How do you get a grip on a surface that is part grease and part polar? This site on a DUF7344 domain-containing protein from Halobacteria is mostly helical, and it mixes tyrosines and aliphatic side chains with glutamines, serines and arginines. A binder has to cover the oily parts without stranding the polar groups it takes away from water.

The target sequence: MDLRRFLSSRIARKPPAIDLAPDDVYTVLSAERRRHVLLILDGNVAGKVPLRELARQVASRETDTERSAVSTDSIQPTYVSLYQSHLPVLDRHGAVEWDQELNLICEGNSVSGLANIIREIDDRTQHD

The starting binder, a nanobody: QVQLVESGGGVVQAGGSLRLSCAASGSISSGDSMAWYRQAPGNVRRLVAAIYSNTDYPNYEDSVRGRFTISRDNAENTVSLQMNSLKPEDTAIYYCNVMKIVIDVDWVELSWGQGTQVTVSS

Computed backbone of the complex, before any changes:
Amino acid sequence: MDLRRFLSSRIARKPPAIDLAPDDVYTVLSAERRRHVLLILDGNVAGKVPLRELARQVASRETDTERSAVSTDSIQPTYVSLYQSHLPVLDRHGAVEWDQELNLICEGNSVSGLANIIREIDDRTQHD
Amino acid sequence: QVQLVESGGGVVQAGGSLRLSCAASGSISSGDSMAWYRQAPGNVRRLVAAIYSNTDYPNYEDSVRGRFTISRDNAENTVSLQMNSLKPEDTAIYYCNVMKIVIDVDWVELSWGQGTQVTVSS
């Protein structure tokens, strides 16, 4: 039994891996809507979400409104912004995989690590 | 099907300005998004600026924010892009786009113009 390896794994928690360069991480995390997308995907058991549902959950977070209460009219600007701006950035850097034919957003390998960074920043910058 | 005709491309020196215009024929509703995309040689087509007609707030790619201004005339079904402080990196084919969506069935239809070349010389 390698005691050094055992103690290392028990004392230091290994952060989830992020398979993006640091500058790409800053790009991906620089927009609030992209941070919402990453948190939503990290919390999703299937690791994939239709774009309409993703837009609904982002709109829910931005307006502090229950998901079932978010109207189609209030989802539409978020849907357009995700489609035109944010999903291309996330997909290009490998943070998500966007199947545009099915309009399905799948988590990439780095979603868990990126979401942990977001939560760590929120925890350290928390306001009352 | 919406048909889109771009105009206003050309060759300009760095620091110069160009104004692109796009006329849409066919049915454009107030809920449709109008946008400009560009494609540099060897790259994929990427958003430059978009305007969602139910809101007054345009969306810009970070690299053009503060230099480019998108505007939309709903009565004339036109979208324009004022490009100031042009850089060699702005050299690309610029495409007009209309995006129609039906959110309830997660459906998207994109219409594209033929493209207009913008070349910024140093």
């Amino acid at each position: 039994m390698d005691l050094r390896r055992f103690l290392s794994s028990r004392i230091a928690r290994k952060p989830p891996a992020i398979d993006l360069a640091p500058d790409d991480v800053y790009t991906v995390l620089s927009a609030e809507r992209r941070r919402h997308v990453l948190l939503i995907l990290d919390g999703n058991v299937a690791g994939k979400v239709p774009l309409r549902e993703l837009a609904r959950q982002v709109a829910s977070r931005e307006t502090d409104t229950e998901r079932s209460a978010v109207s189609t009219d209030s989802i539409q600007p978020t849907y357009v912004s995700l489609y035109q701006s944010h999903l291309p950035v996330l997909d290009r850097h490998g943070a998500v995989e966007w199947d545009q034919e099915l309009n399905l957003i799948c988590e990439g390998n780095s979603v868990s690590g990126l979401a942990n960074i977001i939560r760590e920043i929120d925890d350290r910058t928390q306001h009352d | 099907q919406v048909q889109l005709v771009e105009s206003g491309g050309g060759v300009v020196q760095a620091g110069g300005s160009l104004r692109l215009s796009c006329a849409a024929s066919g049915s454009i509703s107030s809920g449709d998004s109008m946008a400009w995309y560009r494609q540099a040689p060897g790259n994929v087509r990427r958003l430059v600026a978009a305007i969602y007609s139910n809101t007054d707030y345009p969306n810009y790619e970070d690299s053009v924010r503060g230099r480019f201004t998108i505007s939309r005339d709903n009565a004339e079904n036109t979208v324009s892009l004022q490009m100031n402080s042009l850089k060699p990196e702005d050299t690309a084919i610029y495409y007009c786009n209309v995006m129609k969506i039906v959110i309830d069935v997660d459906w998207v239809e994109l219409s594209w113009g033929q493209g207009t070349q913008v070349t910024v010389s140093s």

All structures and binding outcomes here are computed, and none has been measured. Numbering runs sequentially along each chain, with no antibody scheme. Each round makes swaps in the template, the best binder so far, and target residues are always labelled as such.

Round 1 is Y57→W + D104→E, after which the predicted affinity is higher. Position 57, in CDR2, has no steady target contact with either ring. Position 104, in CDR3, only grazes target R52 and T72 with either acid, while the binder's D106 loses a hydrogen bond to the backbone of target L51. The contacts don't explain the gain, but both swaps enter the template.

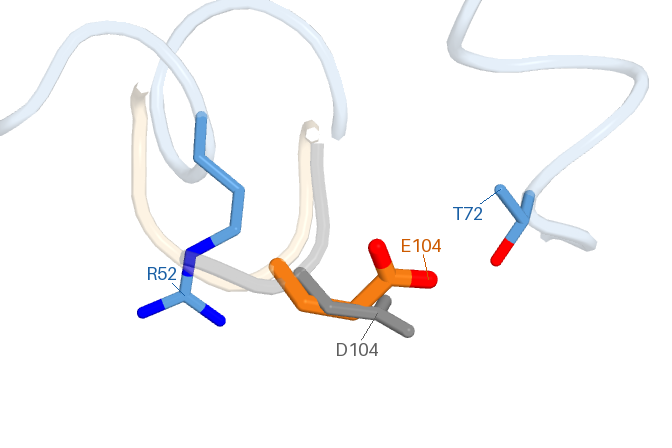
D104→E near target R52 and T72, with the old side chain in gray, the new one in orange and target residues in blue. In every panel, a dashed line is a polar contact in that particular model; the text follows the consensus of the predictions, so the two can differ.

Under Y52→M + W107→L, in round 2, the modelled affinity hardly moves. In CDR2, the tyrosine rests on target P77 and V80, whereas methionine rests on target Q76 and V80, plausibly an even trade. CDR3 position 107 just brushes target Y79 either way. The template stays as it is.

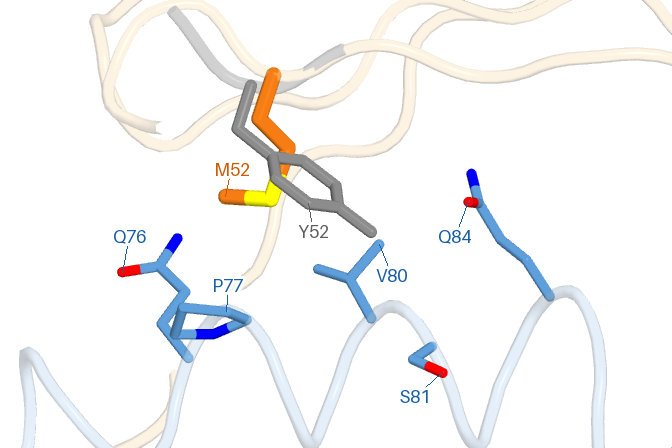
Y52→M with target Q76, P77, V80, S81 and Q84.

Round 3's I101→T variant is expected to bind about as well as the template. This CDR3 isoleucine leans on target Q76 and Y79. Threonine keeps the tyrosine contact and hydrogen-bonds to the glutamine, so a polar interaction may be making up for lost packing. The template keeps isoleucine.

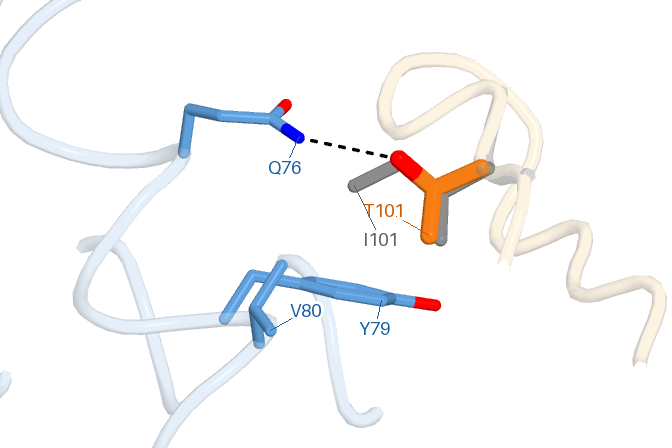
I101→T beside target Q76, Y79 and V80.

After A50→R + V108→M + L110→W, in round 4, the predicted affinity is far lower. In the template, A50 of CDR2 skims target Q84, while in CDR3, V108 lies against target Y79 and Y83 and L110 against target Y83. The variant cannot be placed reliably on the target. All three side chains grow, so crowding is a reasonable guess, though no single swap can be blamed.

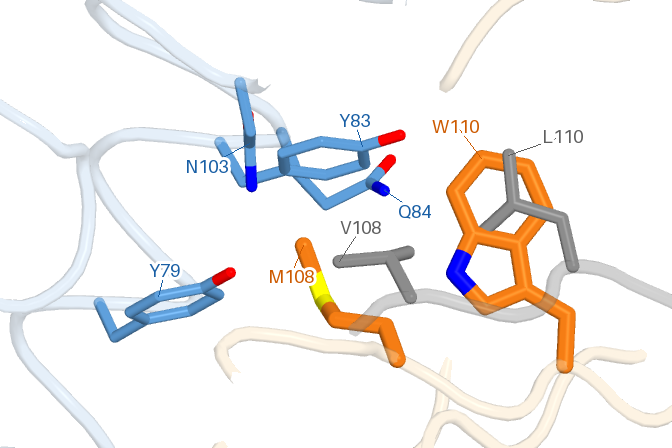
V108→M + L110→W with target Y79, Y83, Q84 and N103.

Round 5 brings G31→R + S33→L + L110→T, and the computed affinity moves downward. In CDR1, G31 has a backbone hydrogen bond to target Q76, but arginine finds no lasting contact. S33 gives up its hydrogen bond to target Q84 as leucine settles against target V80. Threonine at 110 still meets target Y83, with less hydrocarbon to offer. Any of these changes could carry the cost.

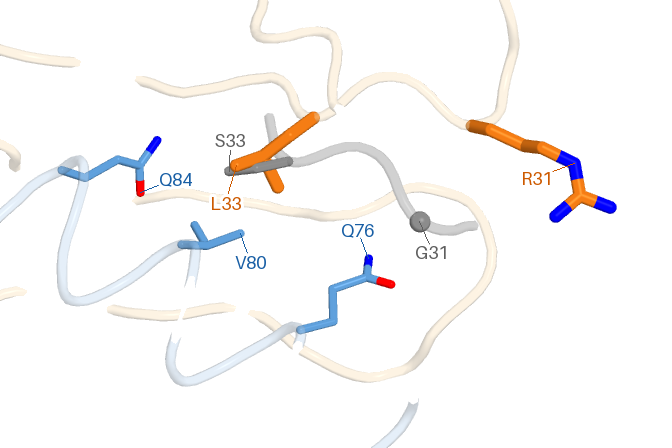
G31→R + S33→L near target Q76, V80 and Q84.

The M99→S + I103→W variant of round 6 is predicted to bind far less avidly than the template. Both original CDR3 residues are well engaged, M99 with target V80, Y83 and Q84, and I103 with target R52, I75, Q76 and Y79. No trustworthy complex emerges for the variant. Serine may leave a hollow, and tryptophan may be too bulky for the isoleucine's niche.

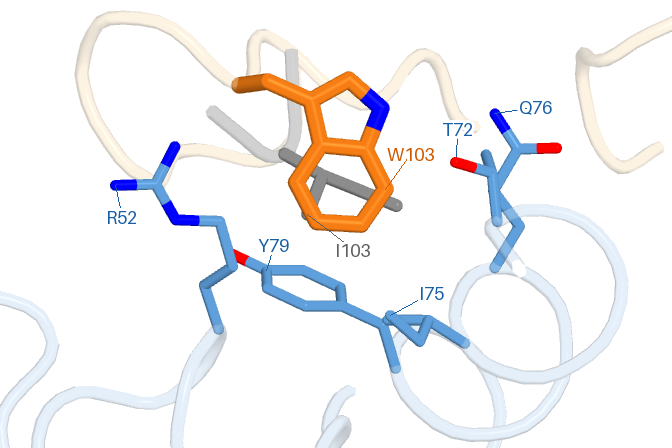
I103→W among target R52, T72, I75, Q76 and Y79.

After round 7's S33→V + D56→G + P58→L, the expected affinity is higher. Position 33 exchanges its hydrogen bond to target Q84 for contact with target V80, a natural partner for a small hydrophobic side chain. CDR2 positions 56 and 58 have no stable target contact before or after, although adding glycine and removing proline could let the loop settle differently. The three swaps share the credit and join the template.

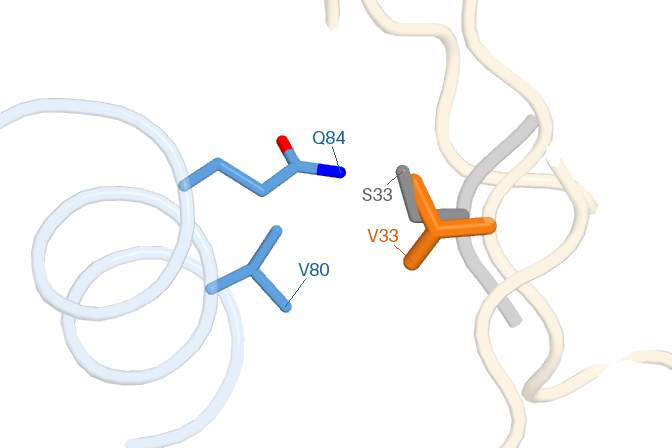
S33→V beside target V80 and Q84.

Under W57→I + D106→F + L110→I, in round 8, the predicted affinity moves sharply downward. D106 in CDR3 nestles against target L51, R52 and N103. It hydrogen-bonds to target Y79, to the backbone of target R52 and, through its own backbone, to target N103. Phenylalanine keeps none of those bonds and touches only target R52.

W57, which by now reaches target V80, loses that contact as isoleucine, and I103 comes off target Y79. Position 110 stays on target Y83. The dismantled polar network is the leading suspect, but it isn't tested alone.

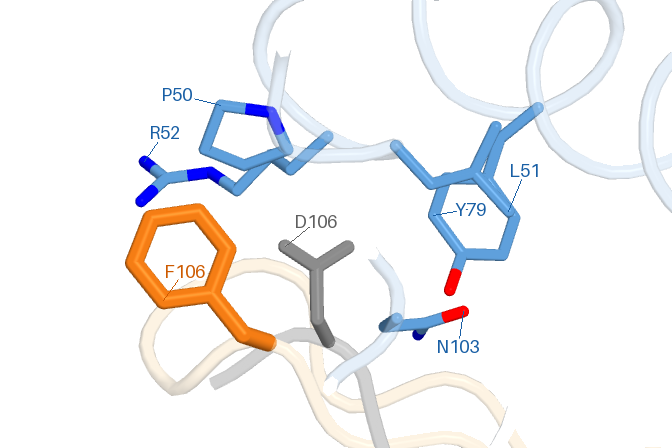
D106→F with target P50, L51, R52, Y79 and N103.

Round 9's V33→I + N59→L + I103→Y variant is expected to bind much less avidly than the template. Beforehand, V33 touches target V80, N59 in CDR2 hydrogen-bonds to target S85, and I103 fits against target I75, Q76 and Y79. The variant's position is too uncertain to read contacts from. Leucine's side chain cannot hydrogen-bond, and a ring at 103 may again be a poor fit.

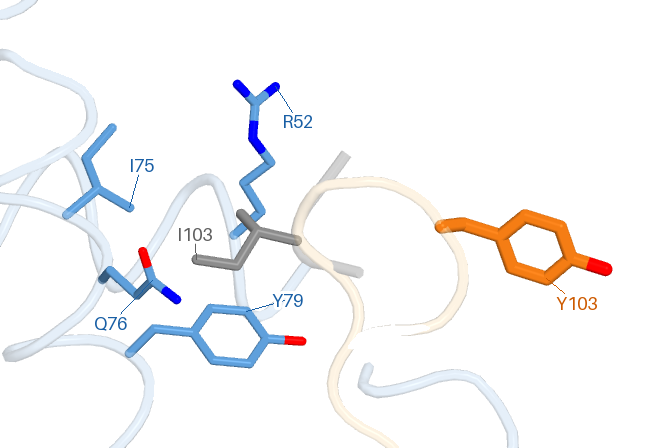
I103→Y, laid onto the earlier design's pose, with target R52, I75, Q76 and Y79.

After E104→K + L110→R, in round 10, the modelled affinity is lower. Position 104 goes from grazing target R52 to making a backbone hydrogen bond with it, and arginine at 110 still lies on target Y83. The contacts alone don't account for the drop. Perhaps lysine is unwelcome near a positive target residue, or arginine covers the tyrosine less well than leucine does.

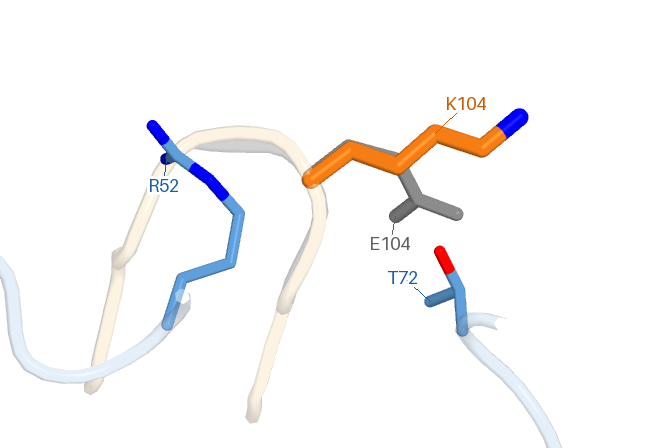
E104→K near target R52 and T72.

Under round 11's N97→D + L110→Y, the computed affinity moves steeply downward. N97, in CDR3, lies at the edge of target Q84, and L110 sits on target Y83. The variant yields no dependable binding arrangement, as with tryptophan at 110 earlier. A large ring may not fit there, although the new charge at 97 could also be responsible.

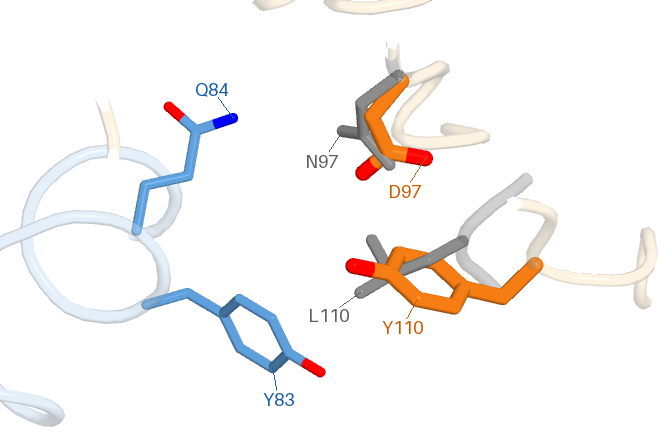
N97→D + L110→Y, overlaid on the earlier design's pose, with target Y83 and Q84.

The Y52→I variant in round 12 is predicted to bind more avidly than the template. The tyrosine now only brushes target Q76, whereas isoleucine presses against it. G31 also regains its backbone hydrogen bond to that glutamine, while M99 loses contact with target Q84. A compact, branched side chain may help CDR1 and CDR2 seat against the helix. The swap goes into the template.

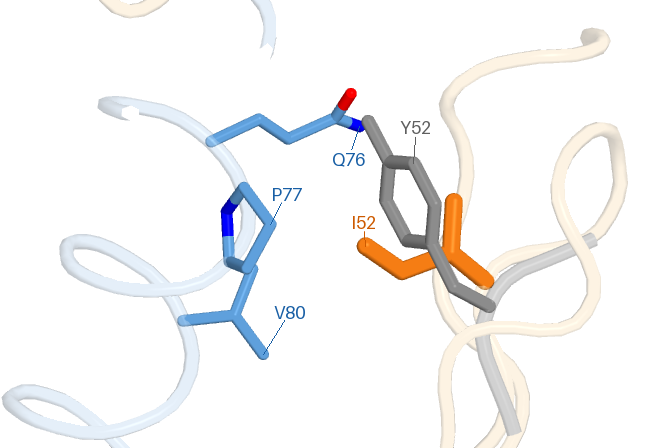
Y52→I beside target Q76, P77 and V80.

Round 13 is A35→P, after which the predicted affinity is far lower. This CDR1 alanine scarcely reaches target Q84, yet the variant has no convincing placement on the target. With so little contact to lose, the cause is probably structural: proline removes a backbone NH and restricts the chain, which could distort the base of the loop.

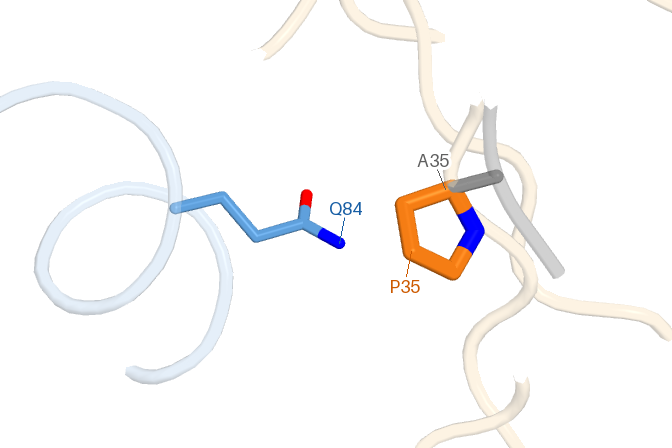
A35→P, laid onto the earlier design's pose, near target Q84.

Under G31→M, in round 14, the expected affinity moves a long way downward. The glycine's backbone hydrogen-bonds to target Q76, and with methionine the complex can no longer be modelled with confidence. Arginine here also came with the loss of that bond, suggesting that a long side chain disturbs how CDR1 approaches the target.

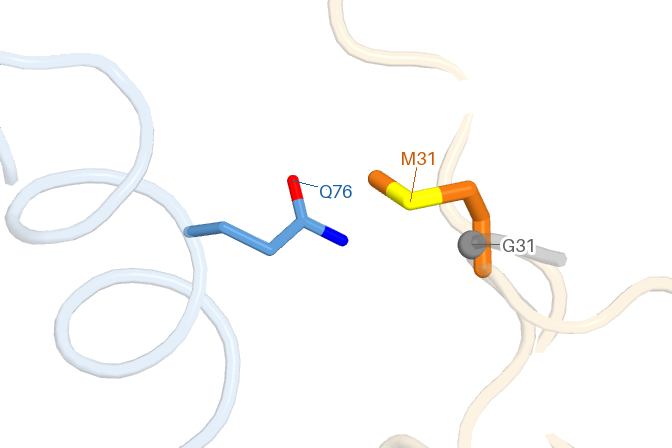
G31→M next to target Q76.

Round 15's N59→E + D106→A + V108→H variant is predicted to bind less avidly than the template. Position 59 moves its hydrogen bond from target S85 to target S81. Alanine at 106 retains only contact with target R52, while histidine at 108 stays on target Y79 and Y83 and adds a hydrogen bond to the former. Elsewhere, I103 gains a backbone bond to target R52 and I52 leaves target Q76. The new interactions apparently don't repay the losses.

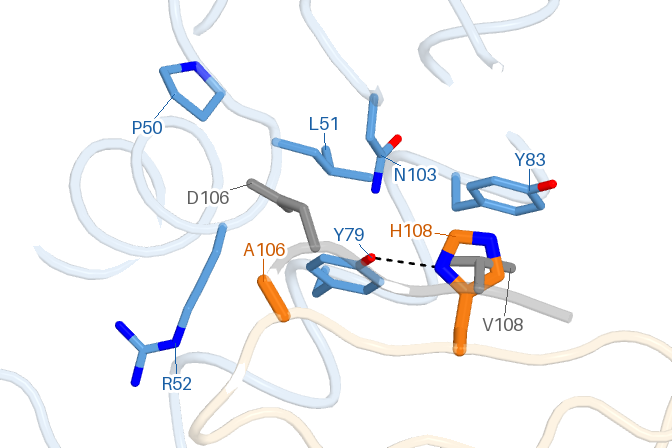
D106→A + V108→H with target L51, R52, Y79, Y83 and N103.

After G31→N + E104→M + D106→E, in round 16, the computed affinity is much lower. Asparagine preserves the backbone bond to target Q76, and position 104 remains peripheral. Glutamate at 106 holds on to target R52 but loses target L51, Y79 and N103, while I52 and I103 both slip off target Q76. The acid's length may matter as well as its charge, though the accompanying swaps cloud the comparison.

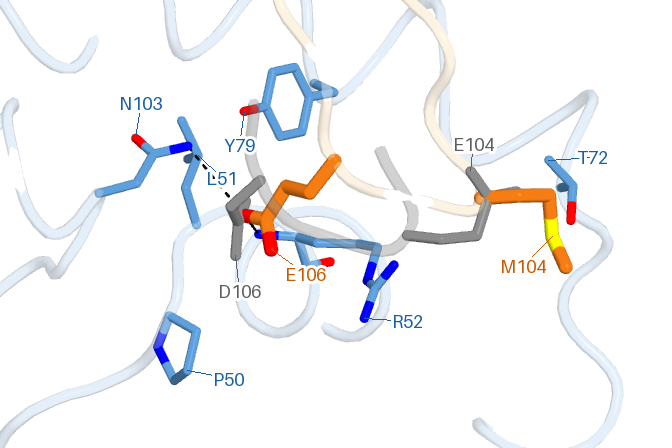
E104→M + D106→E with target L51, R52, T72, Y79 and N103.

Under V33→T, in round 17, the predicted affinity stays about where it is. Threonine has nearly valine's shape and likewise rests on target V80, which suggests that a hydroxyl is tolerable here if the size is kept. I52 picks up target P77 and M99 regains target Q84, with no clear benefit. The template keeps valine.

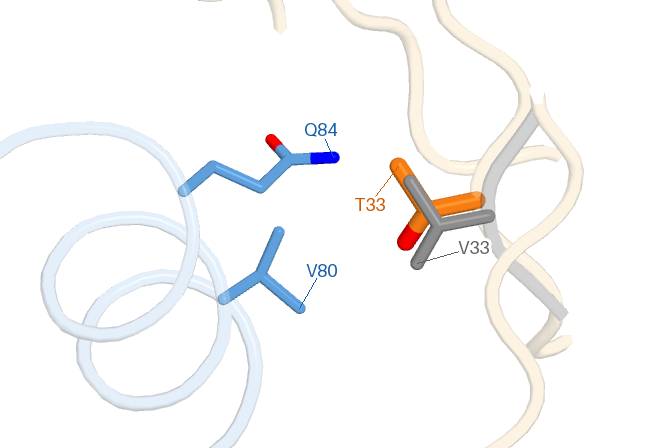
V33→T beside target V80 and Q84.

The best design overall is the template from round 12, carrying S33→V + Y52→I + D56→G + Y57→W + P58→L + D104→E. It is predicted to bind far better than the starting nanobody, and its interface is modelled with confidence.

Its sequence: QVQLVESGGGVVQAGGSLRLSCAASGSISSGDVMAWYRQAPGNVRRLVAAIISNTGWLNYEDSVRGRFTISRDNAENTVSLQMNSLKPEDTAIYYCNVMKIVIEVDWVELSWGQGTQVTVSS

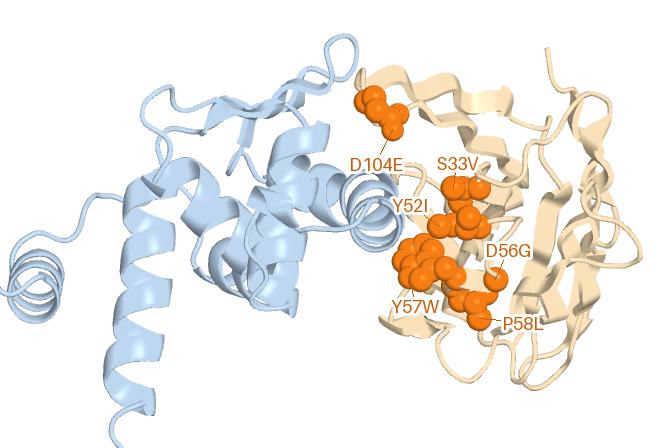
The whole final complex, with the target in pale blue, the binder in pale orange and side chains that differ from the start as orange spheres.

So what does this target want? The predictions favor a CDR3 that lays medium-sized hydrophobic side chains over the target's tyrosines: I101, I103 and V108 on target Y79, and M99, V108 and L110 on target Y83. Threonine is an acceptable substitute at 101. Alongside them, the short acid D106 ties together target R52, Y79 and N103. Every variant that replaces it fares worse, though each carries other swaps too.

In the other loops, the predictions favor glycine at 31 and isoleucine at 52 against target Q76, and a small branched residue, valine or threonine, at 33 against target V80. In the final model, W57 covers target P77, V80 and S81, and N59 hydrogen-bonds to target S85. The framework adds L47 on target Q84 and V44 on target R92.

The clearest things to avoid are methionine at 31 and proline at 35, each predicted to be very costly alone. The combined swaps also argue, less directly, against aromatic rings at 103 or 110, against giving up L110 more generally, and against assuming that glutamate can stand in for aspartate at 106.